Interviewer: The target is a DUF3244 domain-containing protein from Ekhidna.

Target sequence: MLKLTLLLAFILIGSPVKNEKKDATSSIPSIEFSNPAIEFESGQPVFTKETVATLNKPDSEEVRISINDDVDVSVSSTQIELSSLINLSEGTYTILVQGKNYEETFGFTIK

Starting binder sequence: SSEEVALRYLEEGLRVAEEMEDAIEEGVNEEENESYLEQLDNLIKFAPKSVQDKLTIIRDSMFILFEAAKAAQ

Folding the sequences together gives this model.
Amino acid sequence: MLKLTLLLAFILIGSPVKNEKKDATSSIPSIEFSNPAIEFESGQPVFTKETVATLNKPDSEEVRISINDDVDVSVSSTQIELSSLINLSEGTYTILVQGKNYEETFGFTIK
Amino acid sequence: SSEEVALRYLEEGLRVAEEMEDAIEEGVNEEENESYLEQLDNLIKFAPKSVQDKLTIIRDSMFILFEAAKAAQ
Repeated sequence: MLKLTLLLAFILIGSPVKNEKKDATSSIPSIEFSNPAIEFESGQPVFTKETVATLNKPDSEEVRISINDDVDVSVSSTQIELSSLINLSEGTYTILVQGKNYEETFGFTIK
Repeated sequence: SSEEVALRYLEEGLRVAEEMEDAIEEGVNEEENESYLEQLDNLIKFAPKSVQDKLTIIRDSMFILFEAAKAAQ
């Protein structure tokens, strides 16, 4: 019996993505990293310590940010460098961003 | 390059999906398979936009497979 994931690999790797437009408008927050992931651990991207992580918000409304239950702050900037909130030393991080219109969780690792 | 980064995410998504499919074949475990789906969701959140649709196809296909396997038990 043919595996579903083998079929998906054949279809998805062999086909170019039709939607290549760069519409950067987002209604939810995202985290941008200055360097690409060097590997993955349990589906979470892993970055080097020199990588800069920037939280981008769709607007300047105040949101609550929680990092590994160690940091709990409110910010309104549309761009926040995460190193300004916590020392991003080697470790695994869970970021929760709570606003009026969204609640997003991000998981990544710094090595 | 940006193409290499995008391919890494797509390949990781397929790797996670293959592990999930193998796990389903060995026996449906709801906690384990929900963990795989969370990994796929996290990949989508960090992936370059050029492969987010493909990763979503993978994630949704695995969700359907898992739900079908649960129903067949």

The structures and binding effects described here, however plausible, are computed rather than measured.

Is binding worse or better with the binder substitutions Asp22His, Phe46Asp and Asp53Ser?

Designer: Neither; predicted binding is about the same. His22 loses a salt bridge to target Lys3, but binder Glu25 gains one. Asp46 trades packing against target Phe106 and Gly107 for a hydrogen bond to the Gly107 backbone, and position 53 has no steady contact either way. The exchanges may cancel out. The starting design remains the parent, the one each mutant is built on.

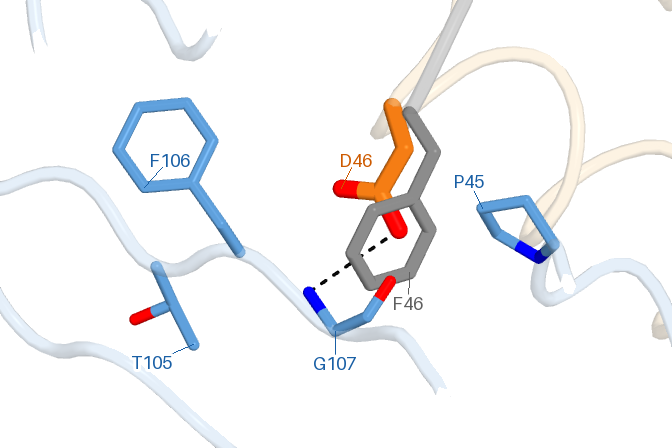
Phe46Asp near target Pro45, Thr105, Phe106 and Gly107, with the old binder overlaid on the new pose, the old side chain gray, the new orange and target residues blue. Dashes in these pictures mark polar contacts in a single prediction; the text goes by what most predictions agree on, which may be fewer bonds.

Interviewer: What's the likely effect of Tyr9Ile, Ala17Ser and Gln39Phe?

Designer: Likely a loss in binding. In the parent, Tyr9 rests on target Phe40, Gln39 meets target Ser42, and Ala17 grazes target Thr5. The mutant cannot be placed reliably. Losing the aromatic pairing may matter, but no substitution is isolated.

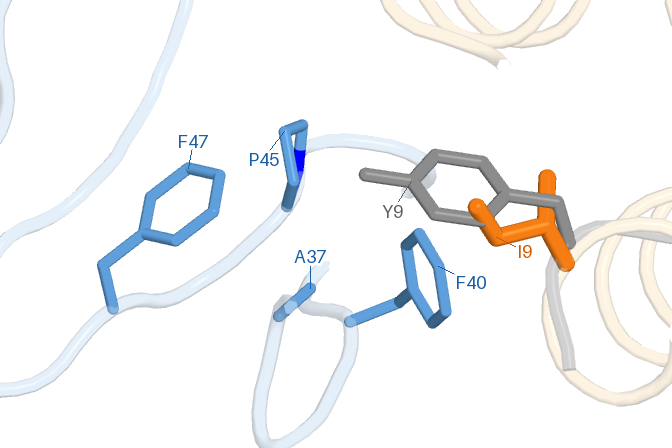
Tyr9Ile overlaid on the parent's pose, near target Ala37, Phe40, Pro45 and Phe47.

Interviewer: Predict which way Arg8Leu, Glu12Leu and Lys45Gln shift affinity.

Designer: Downward; affinity likely drops. The parent's Arg8 hydrogen-bonds to the backbone of target Ala37, which a leucine side chain cannot do. Its Glu12 lies against target Phe40, and its Lys45 brushes target Thr105. The mutant has no dependable pose, so the cause stays open.

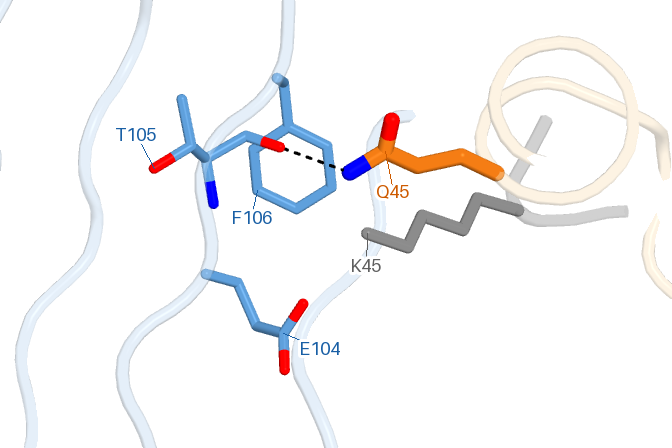
Lys45Gln beside target Glu104, Thr105 and Phe106.

Interviewer: If Lys49Pro were made, would you call the result a stronger or weaker binder?

Designer: Neither; it is predicted to be comparable to the parent, and is not kept. Lys49, in a binder loop, has no steady contact. Proline only skims target Glu20, while binder Val51 gains packing against target Val17, apparently too little to matter.

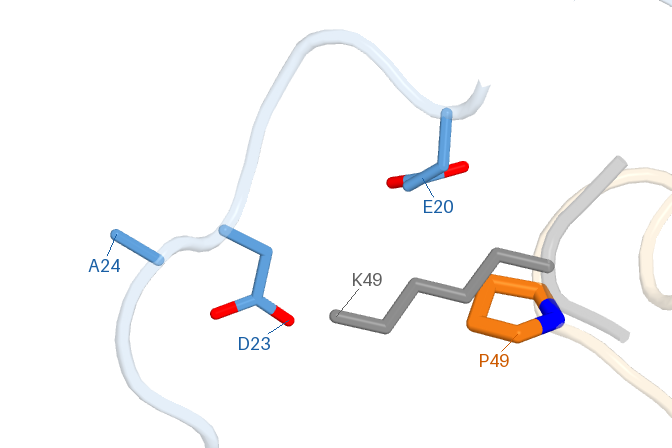
Lys49Pro near target Glu20, Asp23 and Ala24.

Interviewer: Do Arg8Lys, Glu38Ser and Ser61Thr together tend to improve or spoil binding?

Designer: They are predicted to improve it greatly, and this mutant becomes the parent. In helix 3, Ser61 meets only target Leu8, while threonine, with its extra methyl group, also reaches target Leu4. Binder Lys8 gives up the bond to target Ala37, and position 38 has no steady contact before or after. Elsewhere, binder Glu12 and Asn42 gain hydrogen bonds to the backbone of target Gly43, and binder Lys45 settles against target Phe106. The whole interface may sit better, though no single substitution can take the credit.

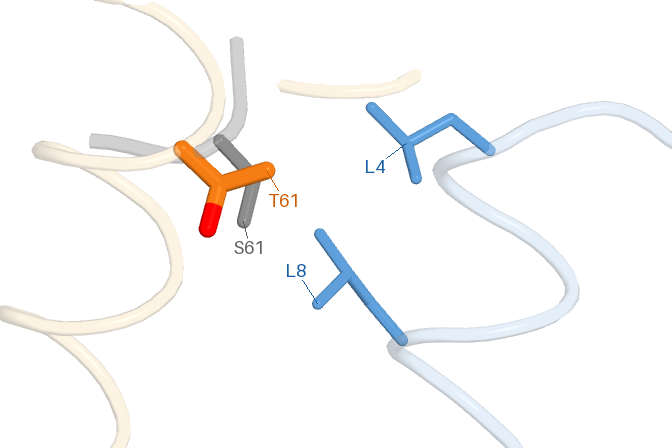
Ser61Thr beside target Leu4 and Leu8.

Interviewer: Is binding worse or better with Glu12Lys, Arg15Pro and Glu21Lys?

Designer: Far worse, in the prediction, with no reliable placement. The parent's Glu21 hydrogen-bonds to target Thr5 and the backbones of target Leu4 and Thr5, while its Glu12 bonds to target Gly43. Lysine side chains cannot accept such bonds, and proline in place of the lightly touching Arg15 may distort helix 1. Any of these could contribute.

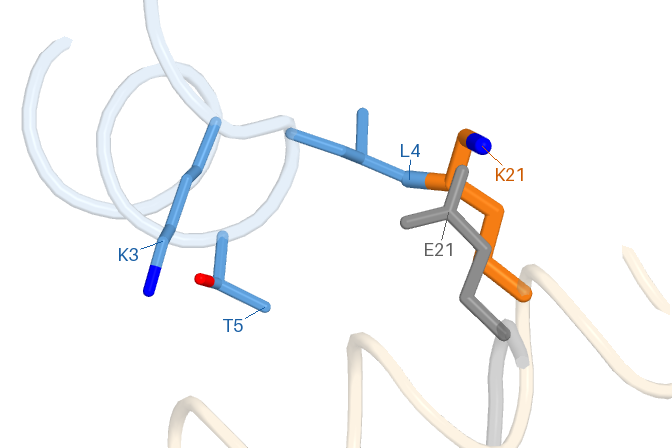
Glu21Lys beside target Lys3, Leu4 and Thr5.

Interviewer: What's the likely effect of Leu10Thr?

Designer: Likely a large loss in binding. Leu10, in helix 1, nestles against target Leu12 and Ile13, which threonine hardly reaches. Binder Glu12 also loses its bond to target Gly43. A shorter, more polar side chain seems a poor match for this hydrophobic patch.

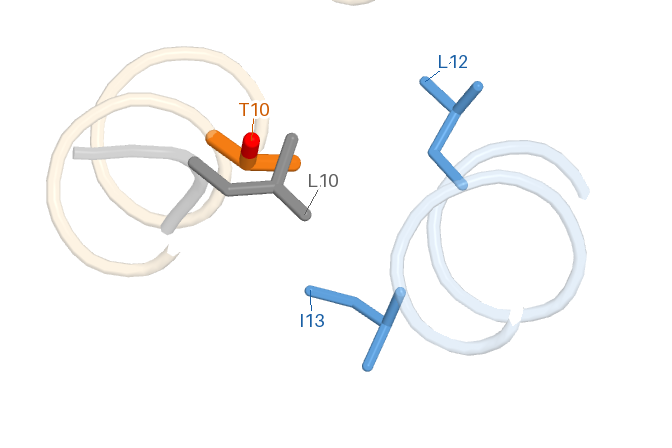
Leu10Thr beside target Leu12 and Ile13.

Interviewer: In which direction does Phe46Tyr shift affinity?

Designer: Downward; affinity likely drops sharply. In this parent, Phe46 in helix 2 sits among target Ile31, Phe33, Pro45, Phe106, Gly107 and Phe108. Tyrosine bonds to the Gly107 backbone but loses Ile31, Phe33 and Phe108. Binder Glu12 and Asn42 also lose their bonds to target Gly43. The hydroxyl probably keeps the ring from settling into this nonpolar pocket.

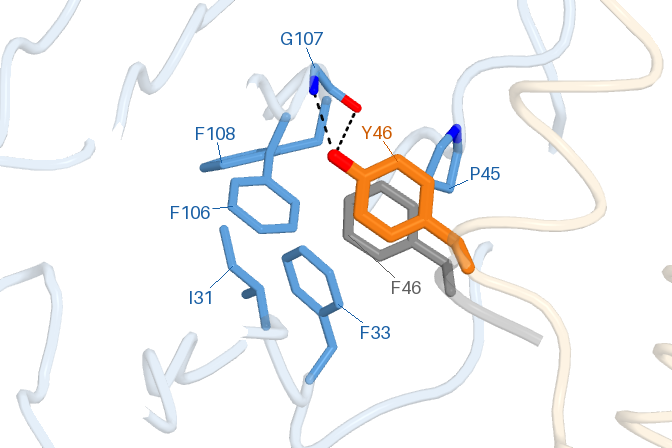
Phe46Tyr with target Ile31, Phe33, Pro45, Phe106, Gly107 and Phe108.

Interviewer: Would Val16Ile, Lys45Asp and Phe46Gly make a stronger or weaker binder?

Designer: Much weaker, as modelled. Lys45 forms a salt bridge with target Glu104, bonds to the backbone of target Thr105 and leans on target Phe106. Aspartate keeps none of this and may repel Glu104, while glycine vacates the pocket that binder Phe46 fills. Position 16 just grazes target Gly43 either way. The helix 2 losses are plausible causes, but cannot be separated.

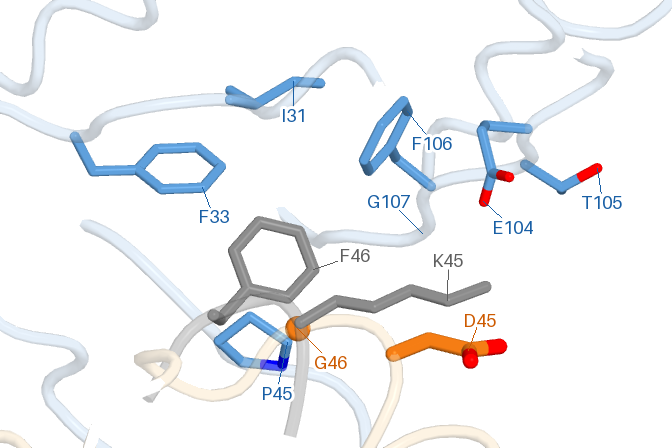
Phe46Gly and Lys45Asp with target Ile31, Phe33, Pro45 and Glu104 through Gly107.

Interviewer: Does Glu12Lys alone tend to improve or spoil binding?

Designer: It is predicted to spoil it badly. Lysine still lies against target Phe40 but loses the backbone bond to target Gly43, and binder Phe46 slips off target Ile31. Packing alone seems insufficient here, with glutamate's carboxylate probably serving as a hydrogen-bond acceptor.

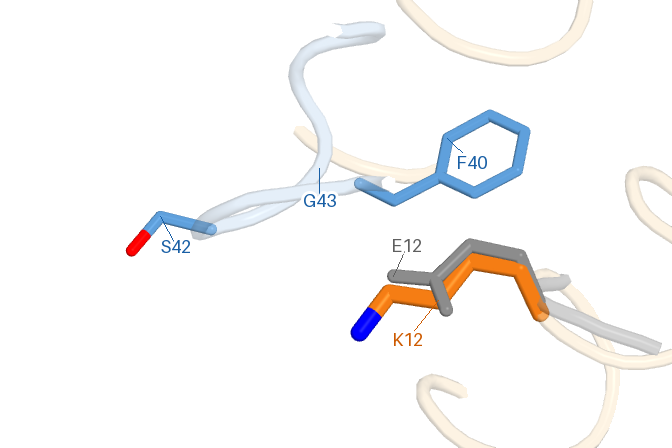
Glu12Lys beside target Phe40, Ser42 and Gly43.

Interviewer: Is binding worse or better with Asn42Glu, Ser50Lys and Asp53Lys?

Designer: Predicted binding is far worse, and no trustworthy pose emerges. The parent's Asn42 bonds to the backbones of target Gly43 and Gly107, whereas its Ser50 only brushes target Val17 and its Asp53 has no steady partner. Glutamate lacks the amide's hydrogen-bond donor, which may matter, though the new lysines could too.

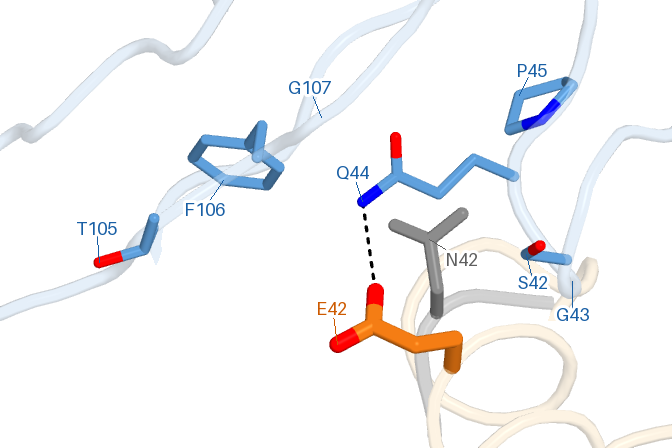
Asn42Glu with target Ser42 through Pro45 and Thr105 through Gly107.

Interviewer: What's the likely effect of Leu14Met, Lys49Arg and Asp53Asn?

Designer: Likely a large loss. Met14 keeps target Leu8 and Ala9 but exchanges target Ile13 for Thr5. Arg49 skims target Ser26 and Ser27, and binder Asn53 has no steady contact. Binder Glu12 and Asn42 lose their original backbone bonds, with Asn42 turning to target Ser42. That rearrangement may explain the loss, but its trigger is unclear.

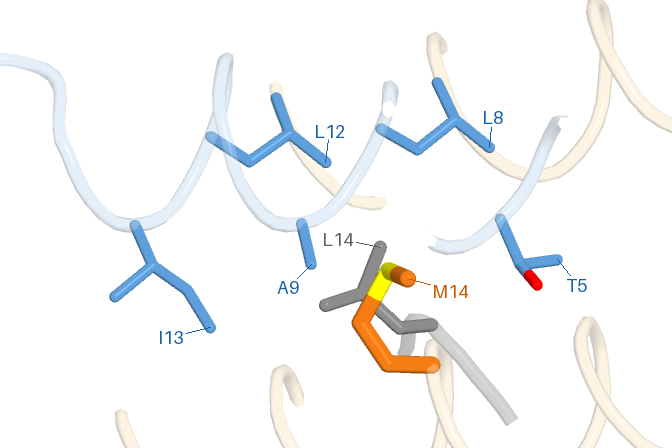
Leu14Met with target Thr5, Leu8, Ala9, Leu12 and Ile13.

Interviewer: Predict how Lys45Asn, Phe46Tyr and Lys49Tyr shift affinity.

Designer: Downward; it likely falls a long way. Asn45 loses all of lysine's contacts, Tyr46 again misses part of the pocket, and the bonds to target Gly43 disappear. Tyr49 gains packing against target Lys21 and Lys22, apparently too little to compensate.

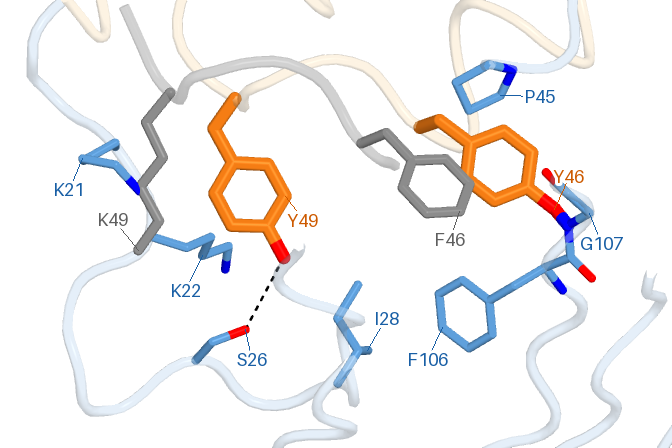
Phe46Tyr and Lys49Tyr with target residues including Lys21, Lys22, Pro45, Phe106 and Gly107.

Interviewer: If Lys49Pro were made on the current parent, would the binder be stronger or weaker?

Designer: Stronger, by prediction, and this mutant becomes the parent. Neither residue holds a steady target contact, and binder Phe46 loses target Ile31, so contacts don't explain the gain. Proline may stiffen the loop usefully, but only in this background, since it makes no real difference to the starting design.

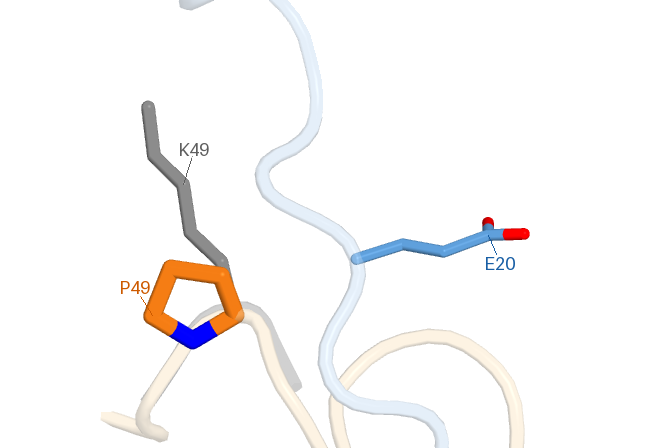
Lys49Pro near target Glu20.

Interviewer: Does Lys45Tyr tend to improve or spoil binding?

Designer: It is expected to spoil it. Tyrosine contacts target Glu104 and Phe106 and hydrogen-bonds to Glu104, while binder Phe46 regains target Ile31. But the salt bridge and the backbone bond to target Thr105 are gone, suggesting that lysine's charged, flexible side chain suits this strand better.

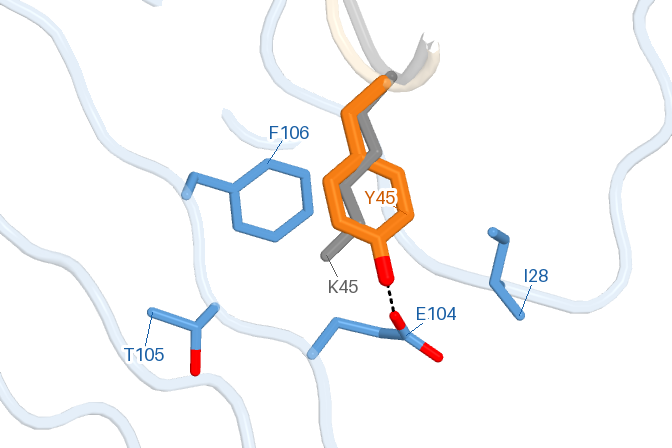
Lys45Tyr with target Ile28, Glu104, Thr105 and Phe106.

Interviewer: Is binding worse or better with Leu14Ile?

Designer: Neither; predicted binding is about unchanged, and the parent stays. Isoleucine loses target Leu8 but holds target Ala9 and Ile13, which may be enough hydrophobic contact.

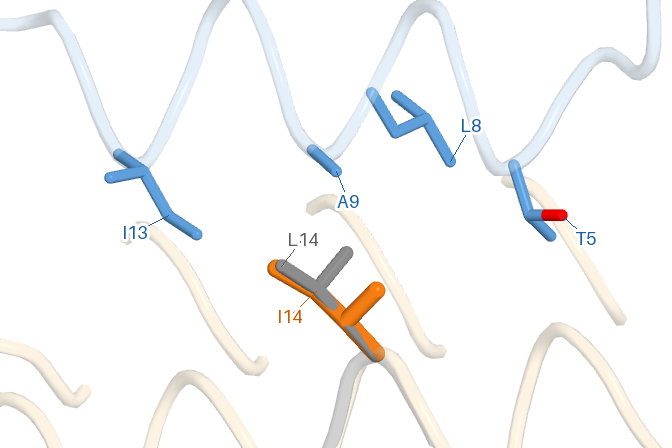
Leu14Ile with target Thr5, Leu8, Ala9 and Ile13.

Interviewer: What's the likely effect of Glu21Leu, Lys54Leu and Ile57Val?

Designer: Likely no real change, so the parent stays. The pose shifts, however. Glu21's hydrogen bonds give way to leucine packing against target Leu7. Lys54's bonds to the backbones of target Leu12 and Ser15 vanish, and Leu54 and Val57 merely graze target Ile11. Binder Thr61 gains target Phe10, while binder Leu10 and Leu14 leave target Ile13. New hydrophobic contacts may offset the losses.

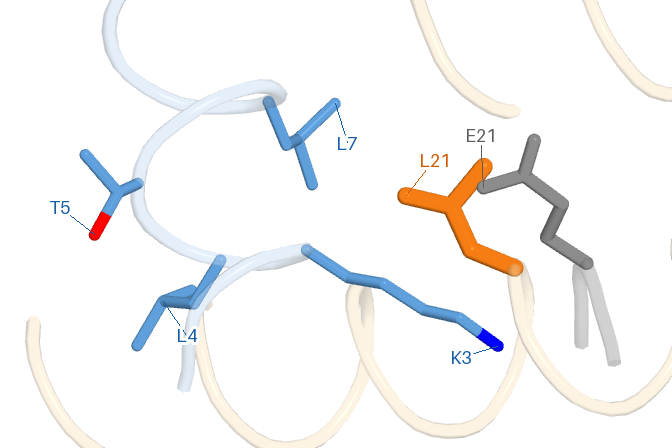
Glu21Leu with target Lys3, Leu4, Thr5 and Leu7.

Interviewer: Which design is best overall?

Designer: The one carrying Arg8Lys, Glu38Ser, Lys49Pro and Ser61Thr. It is predicted to bind far better than the start, with a confidently modelled interface.

Final sequence: SSEEVALKYLEEGLRVAEEMEDAIEEGVNEEENESYLSQLDNLIKFAPPSVQDKLTIIRDTMFILFEAAKAAQ

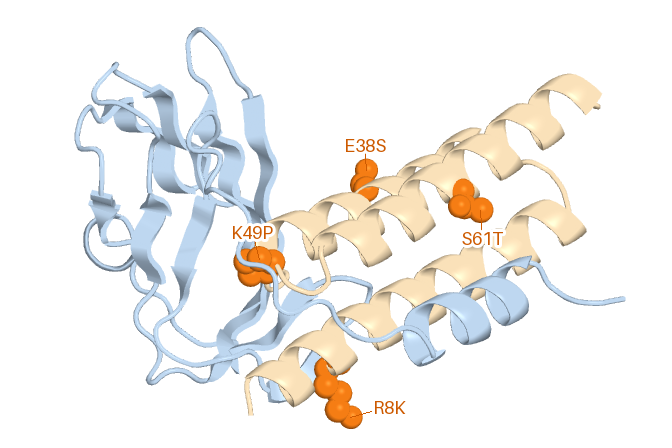
The final complex, target pale blue and binder pale orange, with side chains that differ from the start as orange spheres.

Interviewer: What does this target want from a binder?

Designer: Against the target's helix, the predictions favor hydrophobic packing from binder Leu10 and leucine or isoleucine at 14. Thr61 joins them, though its benefit is never isolated. Against the target's strands, they favor phenylalanine at 46 for the nonpolar pocket and lysine at 45 opposite target Glu104. Binder Glu12 and Asn42 supply hydrogen bonds to the backbone of target Gly43, and proline at 49 is predicted to help in this setting.

The polar contacts of binder Glu21 and Lys54 appear replaceable when the pose shifts. In the improved interface, the predictions argue against a small polar residue at 10, a positive charge at 12, removing the charge at 45, and adding a hydroxyl or removing the ring at 46.